# A nanobody against a DUF6966 protein from Microbacterium hydrothermale

The nanobody covers a patch of loop and helix on the DUF6966 domain-containing protein of Microbacterium hydrothermale. A glycine-rich loop presents a methionine and exposed backbone, while the helices beside it offer aromatic and acidic side chains. All structures here are predicted, and every binding outcome is computed from them rather than measured.

Target sequence: MVTRPDEAARNRGAFVTVARSLAQFLRDHDEKRWSGSIATLAERAEAAGDGDDIRQVASQTLRLFGGMGSLNDVMLPVDGSYPREVNARLDALTSELYTAAHALIPSR

Starting nanobody: QVQLQESGGGLVQAGGSLRLSCAASGTIFSILNMGWYRQAPGKERELVAGIEVDGSLKYADSVKSRFTISRDNAKNTVYLQMNSLKPEDTAVYYCAAKNGDKLGRLYWGQGTQVTVSS

The two are predicted to dock like this:
Amino acid sequence: MVTRPDEAARNRGAFVTVARSLAQFLRDHDEKRWSGSIATLAERAEAAGDGDDIRQVASQTLRLFGGMGSLNDVMLPVDGSYPREVNARLDALTSELYTAAHALIPSR
Amino acid sequence: QVQLQESGGGLVQAGGSLRLSCAASGTIFSILNMGWYRQAPGKERELVAGIEVDGSLKYADSVKSRFTISRDNAKNTVYLQMNSLKPEDTAVYYCAAKNGDKLGRLYWGQGTQVTVSS
């Protein structure tokens, strides 16, 4: 299936929005390494066209998931513990990023 | 569902060695990515070492060349060999596992204390 041009623009915009939200959330909780990595992907996605550039950003984003110490394994401490509310919000944002990145790659 | 039991922690002098073991049950061991995290008092829990299903290894910079992760699929066990131990290695060490799902979440052991005296 081929993504239509208007859908591609919406998908790119959605990716940039969630990536910026996640980067800010990570920064607010002093997770600067991951925050910087995600912010860079957002910048590249915003500057990309609908061709190989956006697909490369999507592929790079997806490679951040899955293994030990991956993006979805990050836990944010608050006062020596890992509060459920903060880390549930983190999990939601990382899941949204995964979905948004996947939407940038055309179906087979 | 996945259960992880650590052993091998204890008190050791600086420069010494310790080997941690983590036995896994409740799933097919060979499909798990496995690893060790540690948490020192007042610090964040950090990945120390990981061993992926495909055999790929990961280490924190602070432990490279001193620690070795390995697995024995026949015994459903992952190991952490810790050499040249330093007081800064003092922490609770947690075994962690996840299947290969991209959004999979970690299963945790209860932890084992490692204390390195100067």
């Amino acid at each position: 299936m081929v993504t239509r041009p208007d859908e591609a623009a919406r998908n790119r915009g959605a990716f940039v929005t969630v990536a910026r939200s996640l980067a800010q959330f990570l920064r607010d909780h002093d997770e600067k390494r991951w925050s910087g990595s995600i912010a860079t992907l957002a910048e590249r996605a915003e500057a990309a066209g609908d061709g190989d550039d956006i697909r490369q950003v999507a592929s790079q984003t997806l490679r951040l998931f899955g293994g030990m110490g991956s993006l979805n394994d990050v836990m944010l401490p608050v006062d020596g513990s890992y509060p459920r509310e903060v880390n549930a919000r983190l999990d939601a944002l990382t899941s949204e990023l995964y979905t948004a990145a996947h939407a940038l790659i055309p179906s087979r | 569902q996945v259960q992880l039991q650590e052993s091998g922690g204890g008190l050791v002098q600086a420069g010494g060695s310790l080997r941690l073991s983590c036995a896994a049950s409740g799933t097919i061991f060979s499909i798990l990515n496995m690893g060790w995290y540690r948490q020192a008092p007042g610090k964040e829990r950090e990945l120390v070492a990981g061993i992926e299903v495909d055999g790929s290894l990961k280490y924190a910079d602070s432990v490279k060349s001193r620690f070795t992760i390995s697995r024995d699929n026949a015994k459903n066990t992952v190991y952490l060999q810790m050499n040249s131990l330093k007081p800064e290695d003092t922490a609770v060490y947690y075994c962690a596992a996840k299947n290969g799902d991209k959004l999979g979440r970690l299963y945790w052991g209860q932890g084992t204390q490692v204390t390195v005296s100067s």

Numbering runs sequentially along each chain, without an antibody scheme. At the start, the target's Met68 lies among binder residues Asn33, Leu47, Lys98 and Leu106, and its backbone hydrogen-bonds to the binder's Glu52 and Lys58. The nanobody's CDR3 loop runs past target Asn72 and forms salt bridges to target Asp73 and Asp91, while its framework meets target Met75, Pro77 and Tyr82.

## CDR3 beside the target's Asn72 and Asp91

With Gly104Arg and Arg105Tyr on the binder, predicted binding is far down against the running best, here the starting nanobody. Originally, the backbone of Gly104 hydrogen-bonds to target Asn72, and Arg105 bonds to that residue's backbone while forming a salt bridge with target Asp91. The variant has no reliable docking position. Tyrosine cannot supply the salt bridge, but either mutation could be responsible.

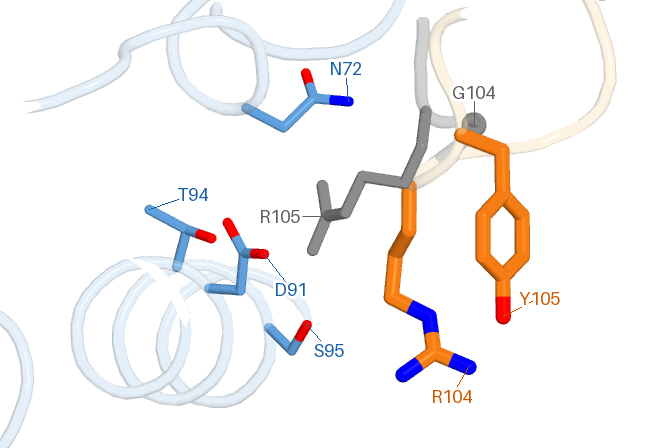
Gly104Arg and Arg105Tyr, overlaid on the earlier pose near target Asn72 and Asp91, with old side chains gray, new ones orange and target residues blue. Here and below, any dashes link polar atoms that lie close in one sampled model; the text counts only contacts that most of the models share.

Applied to the starting binder, Lys102Glu and Arg105Tyr are predicted to be very detrimental. Lys102 lies against target Phe65 and Tyr98, with backbone hydrogen bonds to target Gly66 and Asn72. The new complex is too uncertain to read, though removing two positive charges and adding a negative one plausibly suits this acidic surface poorly.

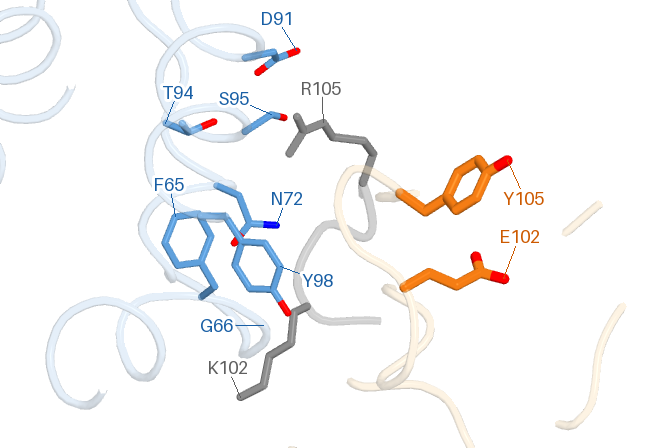
Lys102Glu and Arg105Tyr, overlaid on the earlier pose beside target Phe65, Asn72, Asp91 and Tyr98.

Given Asp101Glu and Arg105Thr, the design is expected to fall short of the running best. Binder position 101 only grazes target Gly66 with either acid. Thr105 makes no lasting contact, so losing the arginine's links to target Asn72 and Asp91 is the likelier cause.

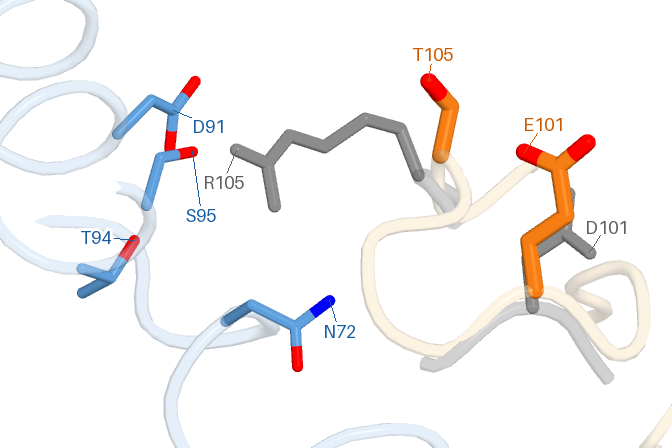
Arg105Thr and Asp101Glu, with target Asn72, Asp91, Thr94 and Ser95.

## Around the target's Met68

When Gly50Lys and Leu106Ile are modeled, the complex is strongly destabilized. Gly50 sits at the edge of target Met68, and Leu106 rests against both Met68 and target Asp73. No dependable pose emerges. A long, charged lysine may crowd the methionine, or the branching of isoleucine may spoil the fit.

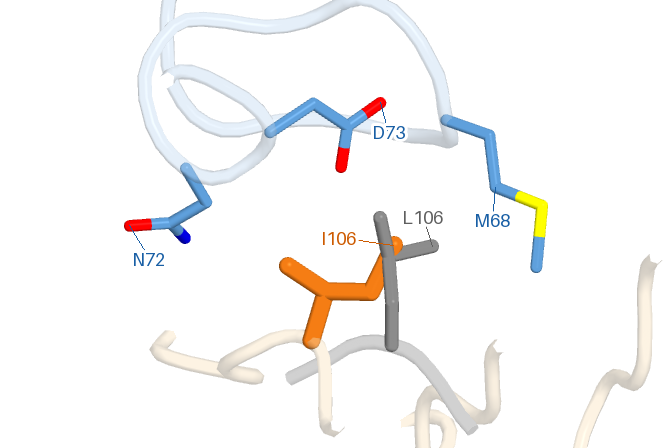
Leu106Ile beside target Met68, Asn72 and Asp73.

Glu52Thr with Leu106Phe sends predicted binding sharply down. Both original residues hold the target's loop: Glu52 touches Gly67 and bonds to the Met68 backbone, while Leu106 lies against Met68. The variant cannot be placed with confidence, so it is only a guess that threonine reaches poorly or phenylalanine takes too much room.

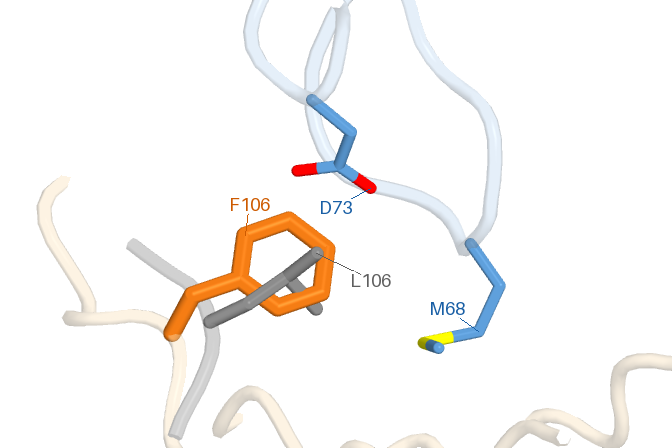
Leu106Phe, overlaid on the earlier pose next to target Met68 and Asp73.

Lys58Met and Arg105Tyr are predicted to harm binding severely. Methionine cannot reproduce the lysine's hydrogen bond to the backbone of target Met68, and tyrosine lacks the charge that pairs with target Asp91. Either loss might explain why the prediction finds no convincing arrangement.

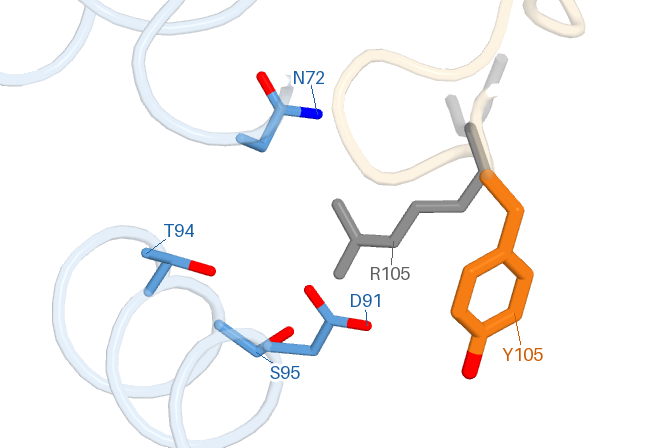
Arg105Tyr near target Asn72, Asp91, Thr94 and Ser95.

## CDR3 against the target's Phe65 and Tyr98

With Asp101Leu and Leu103Ile, the design is expected to bind less well than the running best. Ile103 keeps the leucine's contacts with target Phe65 and Tyr98, while Leu101 loses the aspartate's faint touch on target Gly66. Binder Lys98 and Lys102 both lose hydrogen bonds to Gly66, and Lys102 leaves Phe65, suggesting that CDR3 shifts. New bonds from binder Tyr37 and Gln39 to target Gly69 and Tyr82 apparently do not compensate.

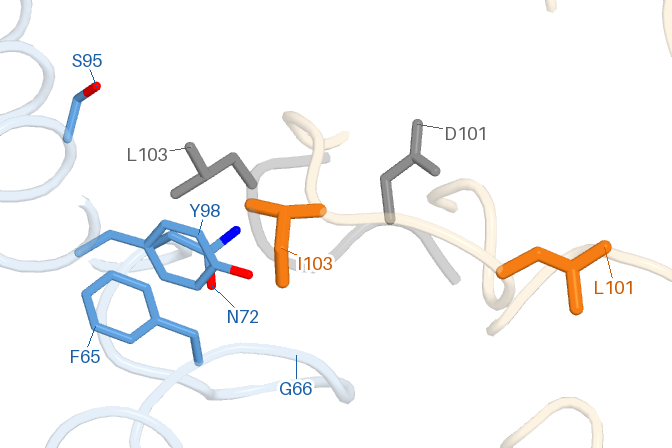
Leu103Ile and Asp101Leu, with target Phe65, Gly66 and Tyr98.

Modeling Lys102Pro with Gly104Ser stabilizes the complex, and this design becomes the running best. Pro102 keeps only the lysine's contact with target Tyr98, Ser104 preserves the backbone bond to target Asn72, and binder Lys98 loses its bond to target Gly66. The contacts do not explain the gain. Both mutations restrict backbone freedom, so they may help hold CDR3 in its bound shape.

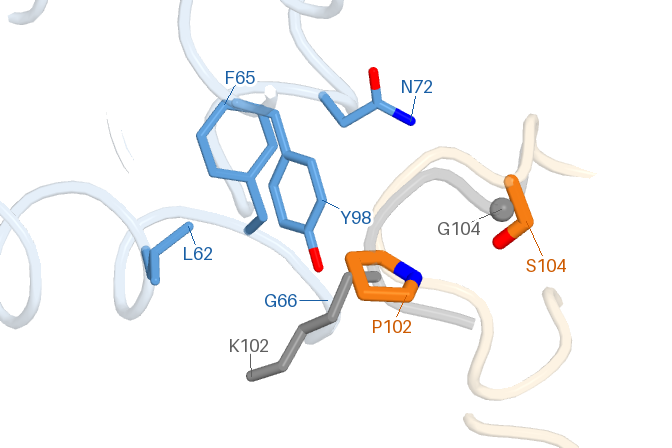
Lys102Pro and Gly104Ser beside target Phe65, Gly66, Asn72 and Tyr98.

## The target's glycine-rich loop and neighboring helices

Add Glu52Tyr and Arg105Lys to that design, and predicted binding goes down. Tyr52 keeps the backbone bond and packing at target Met68 but leaves target Gly67, while Lys105 maintains the salt bridge to target Asp91 and engages target Asn72. Binder Lys98 loses its packing against Gly67 and its bond to target Ser70. That looser hold on the loop may outweigh new bonds from binder Tyr37 and Gln39.

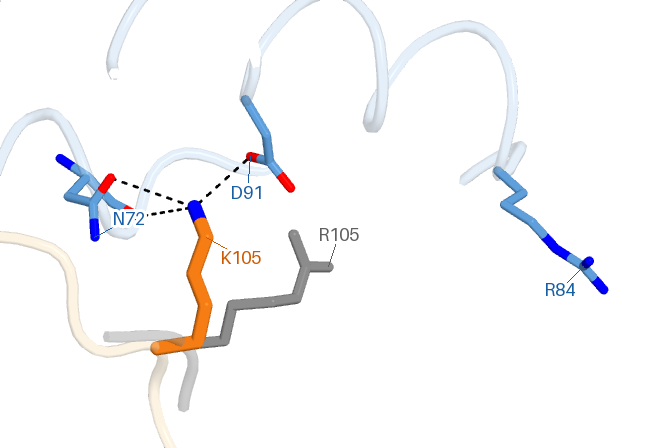
Arg105Lys among target Asn72, Arg84 and Asp91.

Met34Phe and Ala96Phe are predicted to be highly damaging. Both original residues only brush target Met68, and the variant has no trustworthy pose. These positions usually face into or lie close to the nanobody's core, where two added rings could distort the binding face.

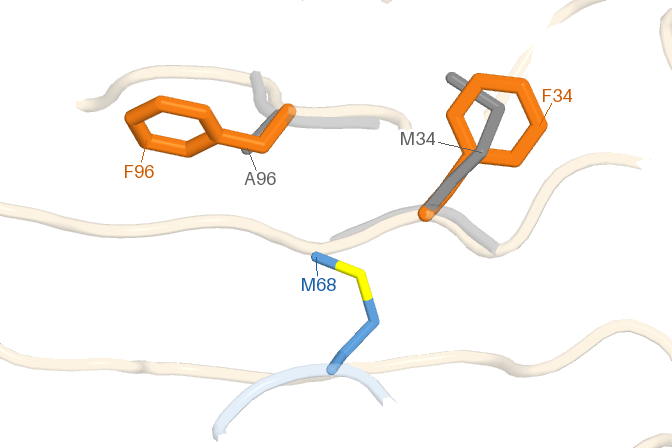
Ala96Phe and Met34Phe, overlaid on the earlier pose near target Met68.

Given Met34Ala and Arg105Lys, the design is expected to surpass the running best, and both mutations are carried forward. Ala34 remains as marginal to target Met68 as the methionine was. Lys105 keeps the packing and salt bridge at target Asp91 and adds a bond to the backbone of target Asn72, which the arginine lacks in the preceding best. That bond may help, but its effect cannot be separated from that of Ala34.

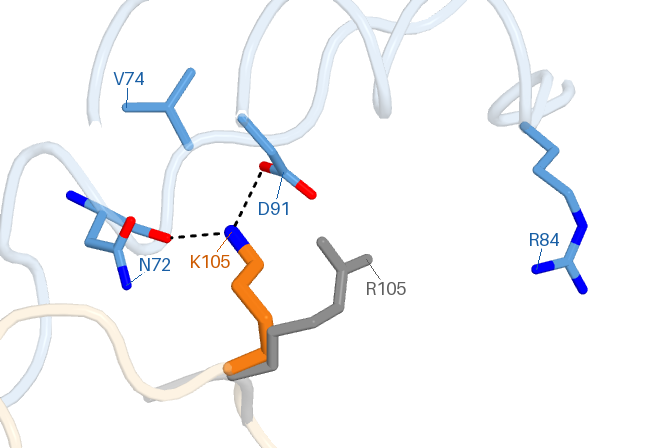
Arg105Lys with target Asn72, Val74, Arg84 and Asp91.

When Glu52Arg and Ser104Asp are modeled, the complex is greatly weakened. Arg52 still touches target Gly67, but its hydrogen bond moves from the backbone of target Met68 to that of Gly66, and binder Lys58 also lets go of Met68. Asp104 keeps the backbone bond to target Asn72. The lost Met68 bonds, or an extra negative charge near an acidic surface, could account for the drop.

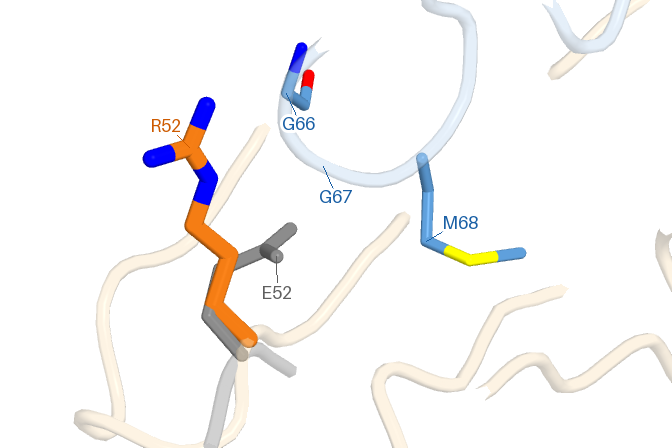
Glu52Arg beside target Gly66, Gly67 and Met68.

Asn33Lys and Pro102His take computed binding far below the running best. Lys33 contacts target Met68 as the asparagine does. His102 keeps the Tyr98 packing and Asn72 backbone bond that proline now makes with the target, and even adds target Phe65. The contacts offer no explanation, though a charge beside the methionine or a more flexible CDR3 might be costly.

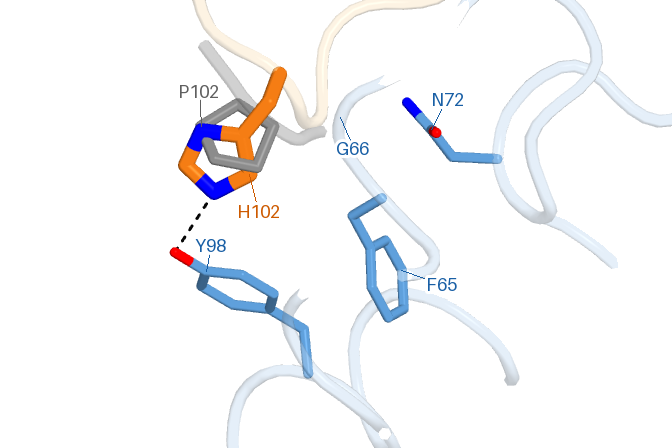
Pro102His with target Phe65, Gly66, Asn72 and Tyr98.

Glu52Asp with Ala96Val is predicted to benefit binding, giving a new running best. Asp52 touches target Gly67 and bonds to the target's Met68 backbone just as glutamate does, and Val96, like alanine, hardly reaches Met68. With contacts unchanged, the cause is unclear: the shorter acid may be easier to hold in place, or valine may fill space within the binder.

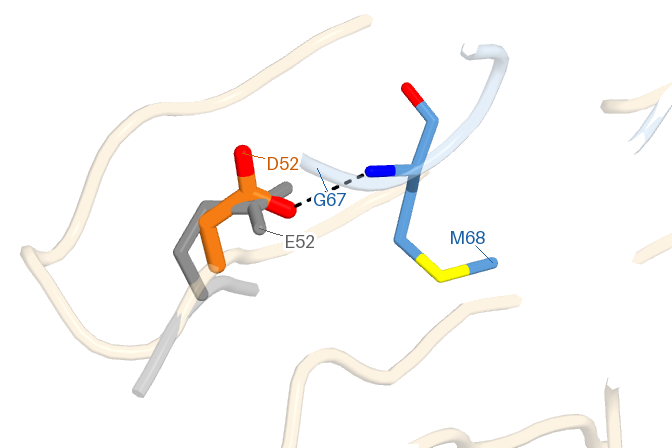
Glu52Asp next to target Gly67 and Met68.

Carrying Ala34Val and Asp52Phe, the design is expected to fall far short of the running best. Binder position 34 stays peripheral to target Met68. Phe52 lies against target Gly67 and Met68 but cannot make the aspartate's hydrogen bond, a plausible part of the loss. Binder Asn33 and Lys98 also come away from Met68, and Lys98 from target Ser70, although binder Val96 gains packing with Met68 and Lys105 a bond to target Asn72.

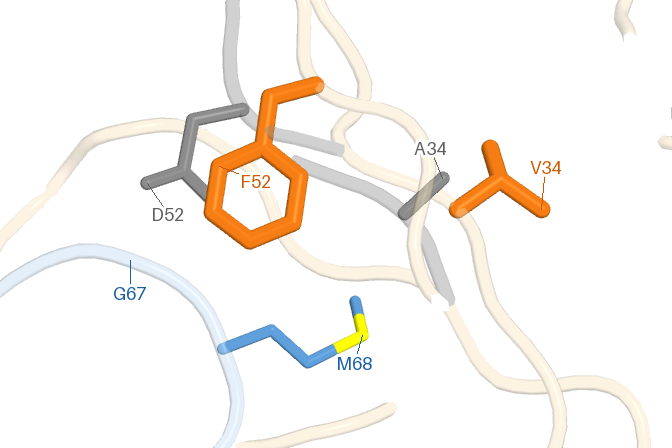
Asp52Phe and Ala34Val near target Gly67 and Met68.

Modeled with Asn33His and Asp52Asn, the complex is essentially unaffected, and the running best stays. Asn52 keeps the bond to the backbone of target Met68 but leaves target Gly67, which His33 now touches along with Met68. This suggests that hydrogen bonding matters more than charge at binder position 52, unless the two mutations offset each other.

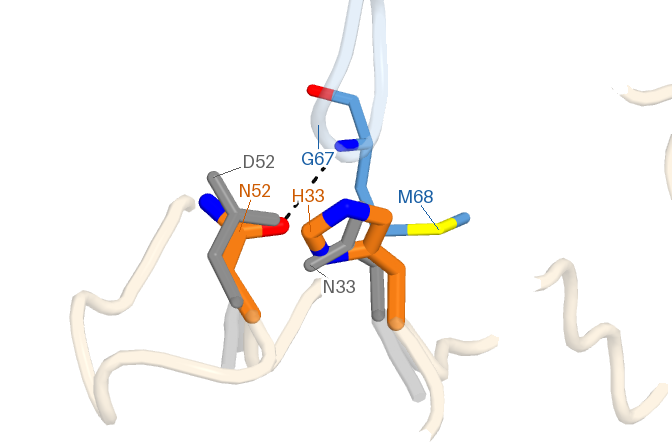
Asn33His and Asp52Asn beside target Gly67 and Met68.

## CDR3 from the aromatic patch to the target's Asp73

With Pro102Tyr and Ser104Tyr on the binder, predicted binding falls steeply. Tyr102 keeps the proline's contacts and adds target Phe65, but Tyr104 loses the backbone bond to target Asn72. Between them, binder Leu103 loses its hold on target Phe65, Asn72 and Tyr98. The two rings appear to push this stretch out of place.

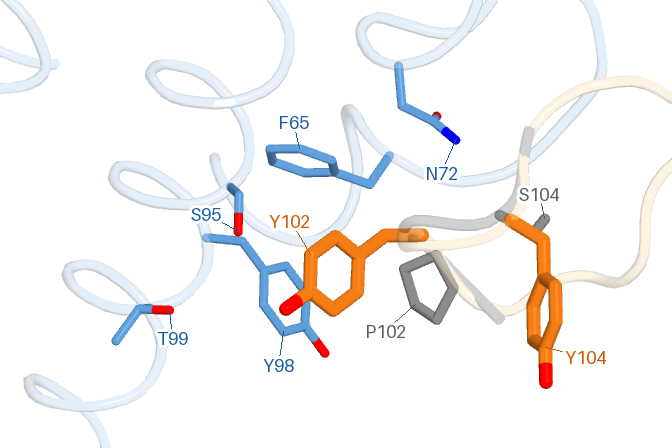
Pro102Tyr and Ser104Tyr, with target Phe65, Asn72, Ser95 and Tyr98.

Applied together, Asp52Phe and Lys98Arg are predicted to be strongly detrimental. In the running best, Lys98 hydrogen-bonds to target Gly67 and Ser70, lies against target Met68 and pairs with target Asp73. The variant has no well-defined pose. Arginine may fit that network badly, but Phe52 also gives up the bond to the Met68 backbone and appears in an earlier large loss, so arginine cannot be singled out.

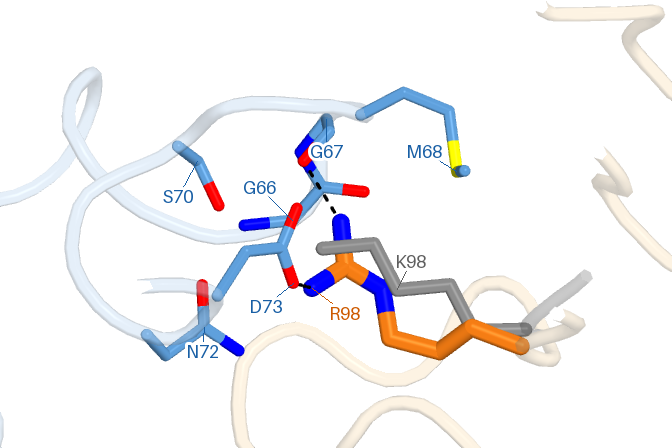
Lys98Arg among target Gly67, Met68, Ser70 and Asp73.

## The whole interface

The best design overall carries Met34Ala, Glu52Asp, Ala96Val, Lys102Pro, Gly104Ser and Arg105Lys. It is predicted to bind far better than the starting nanobody, with a confidently modeled interface.

Final nanobody: QVQLQESGGGLVQAGGSLRLSCAASGTIFSILNAGWYRQAPGKERELVAGIDVDGSLKYADSVKSRFTISRDNAKNTVYLQMNSLKPEDTAVYYCVAKNGDPLSKLYWGQGTQVTVSS

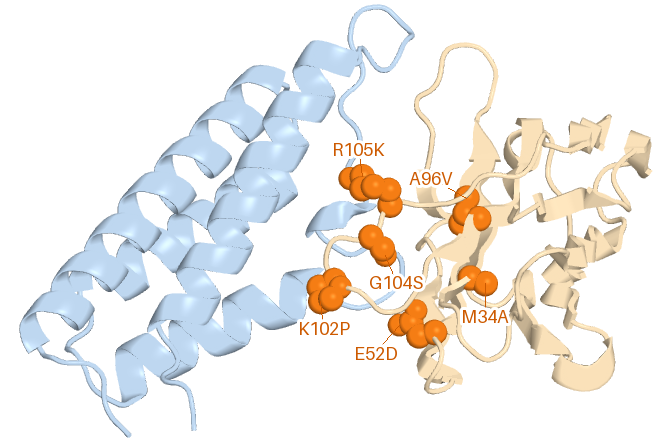
The final complex, with the target pale blue, the binder pale orange and side chains that differ from the start as orange spheres.

Because the mutations come in pairs, preferences at single positions remain inferences. The predictions favor a binder that surrounds target Met68 with Asn33, Leu47 and Leu106, and bonds to its backbone through Lys58 and a short polar residue at 52. They favor positive side chains at binder positions 98 and 105, facing target Asp73 and Asp91, with lysine at both in the best design. Between these, Pro102 and Leu103 cover the target's aromatic patch and, with the small Ser104, offer backbone hydrogen bonds to target Asn72. Framework residues Glu44, Arg45 and Trp108, never varied here, complete the interface.

The predictions argue against removing the positive charge at binder position 105, placing large side chains at 52 or 104, or adding rings or charges close around target Met68. Extra contacts alone are a poor guide, since several designs gain them and still lose predicted binding. What the predictions favor is compact substitutions that preserve the salt bridges and the hydrogen bonds to the target's Met68 and Asn72.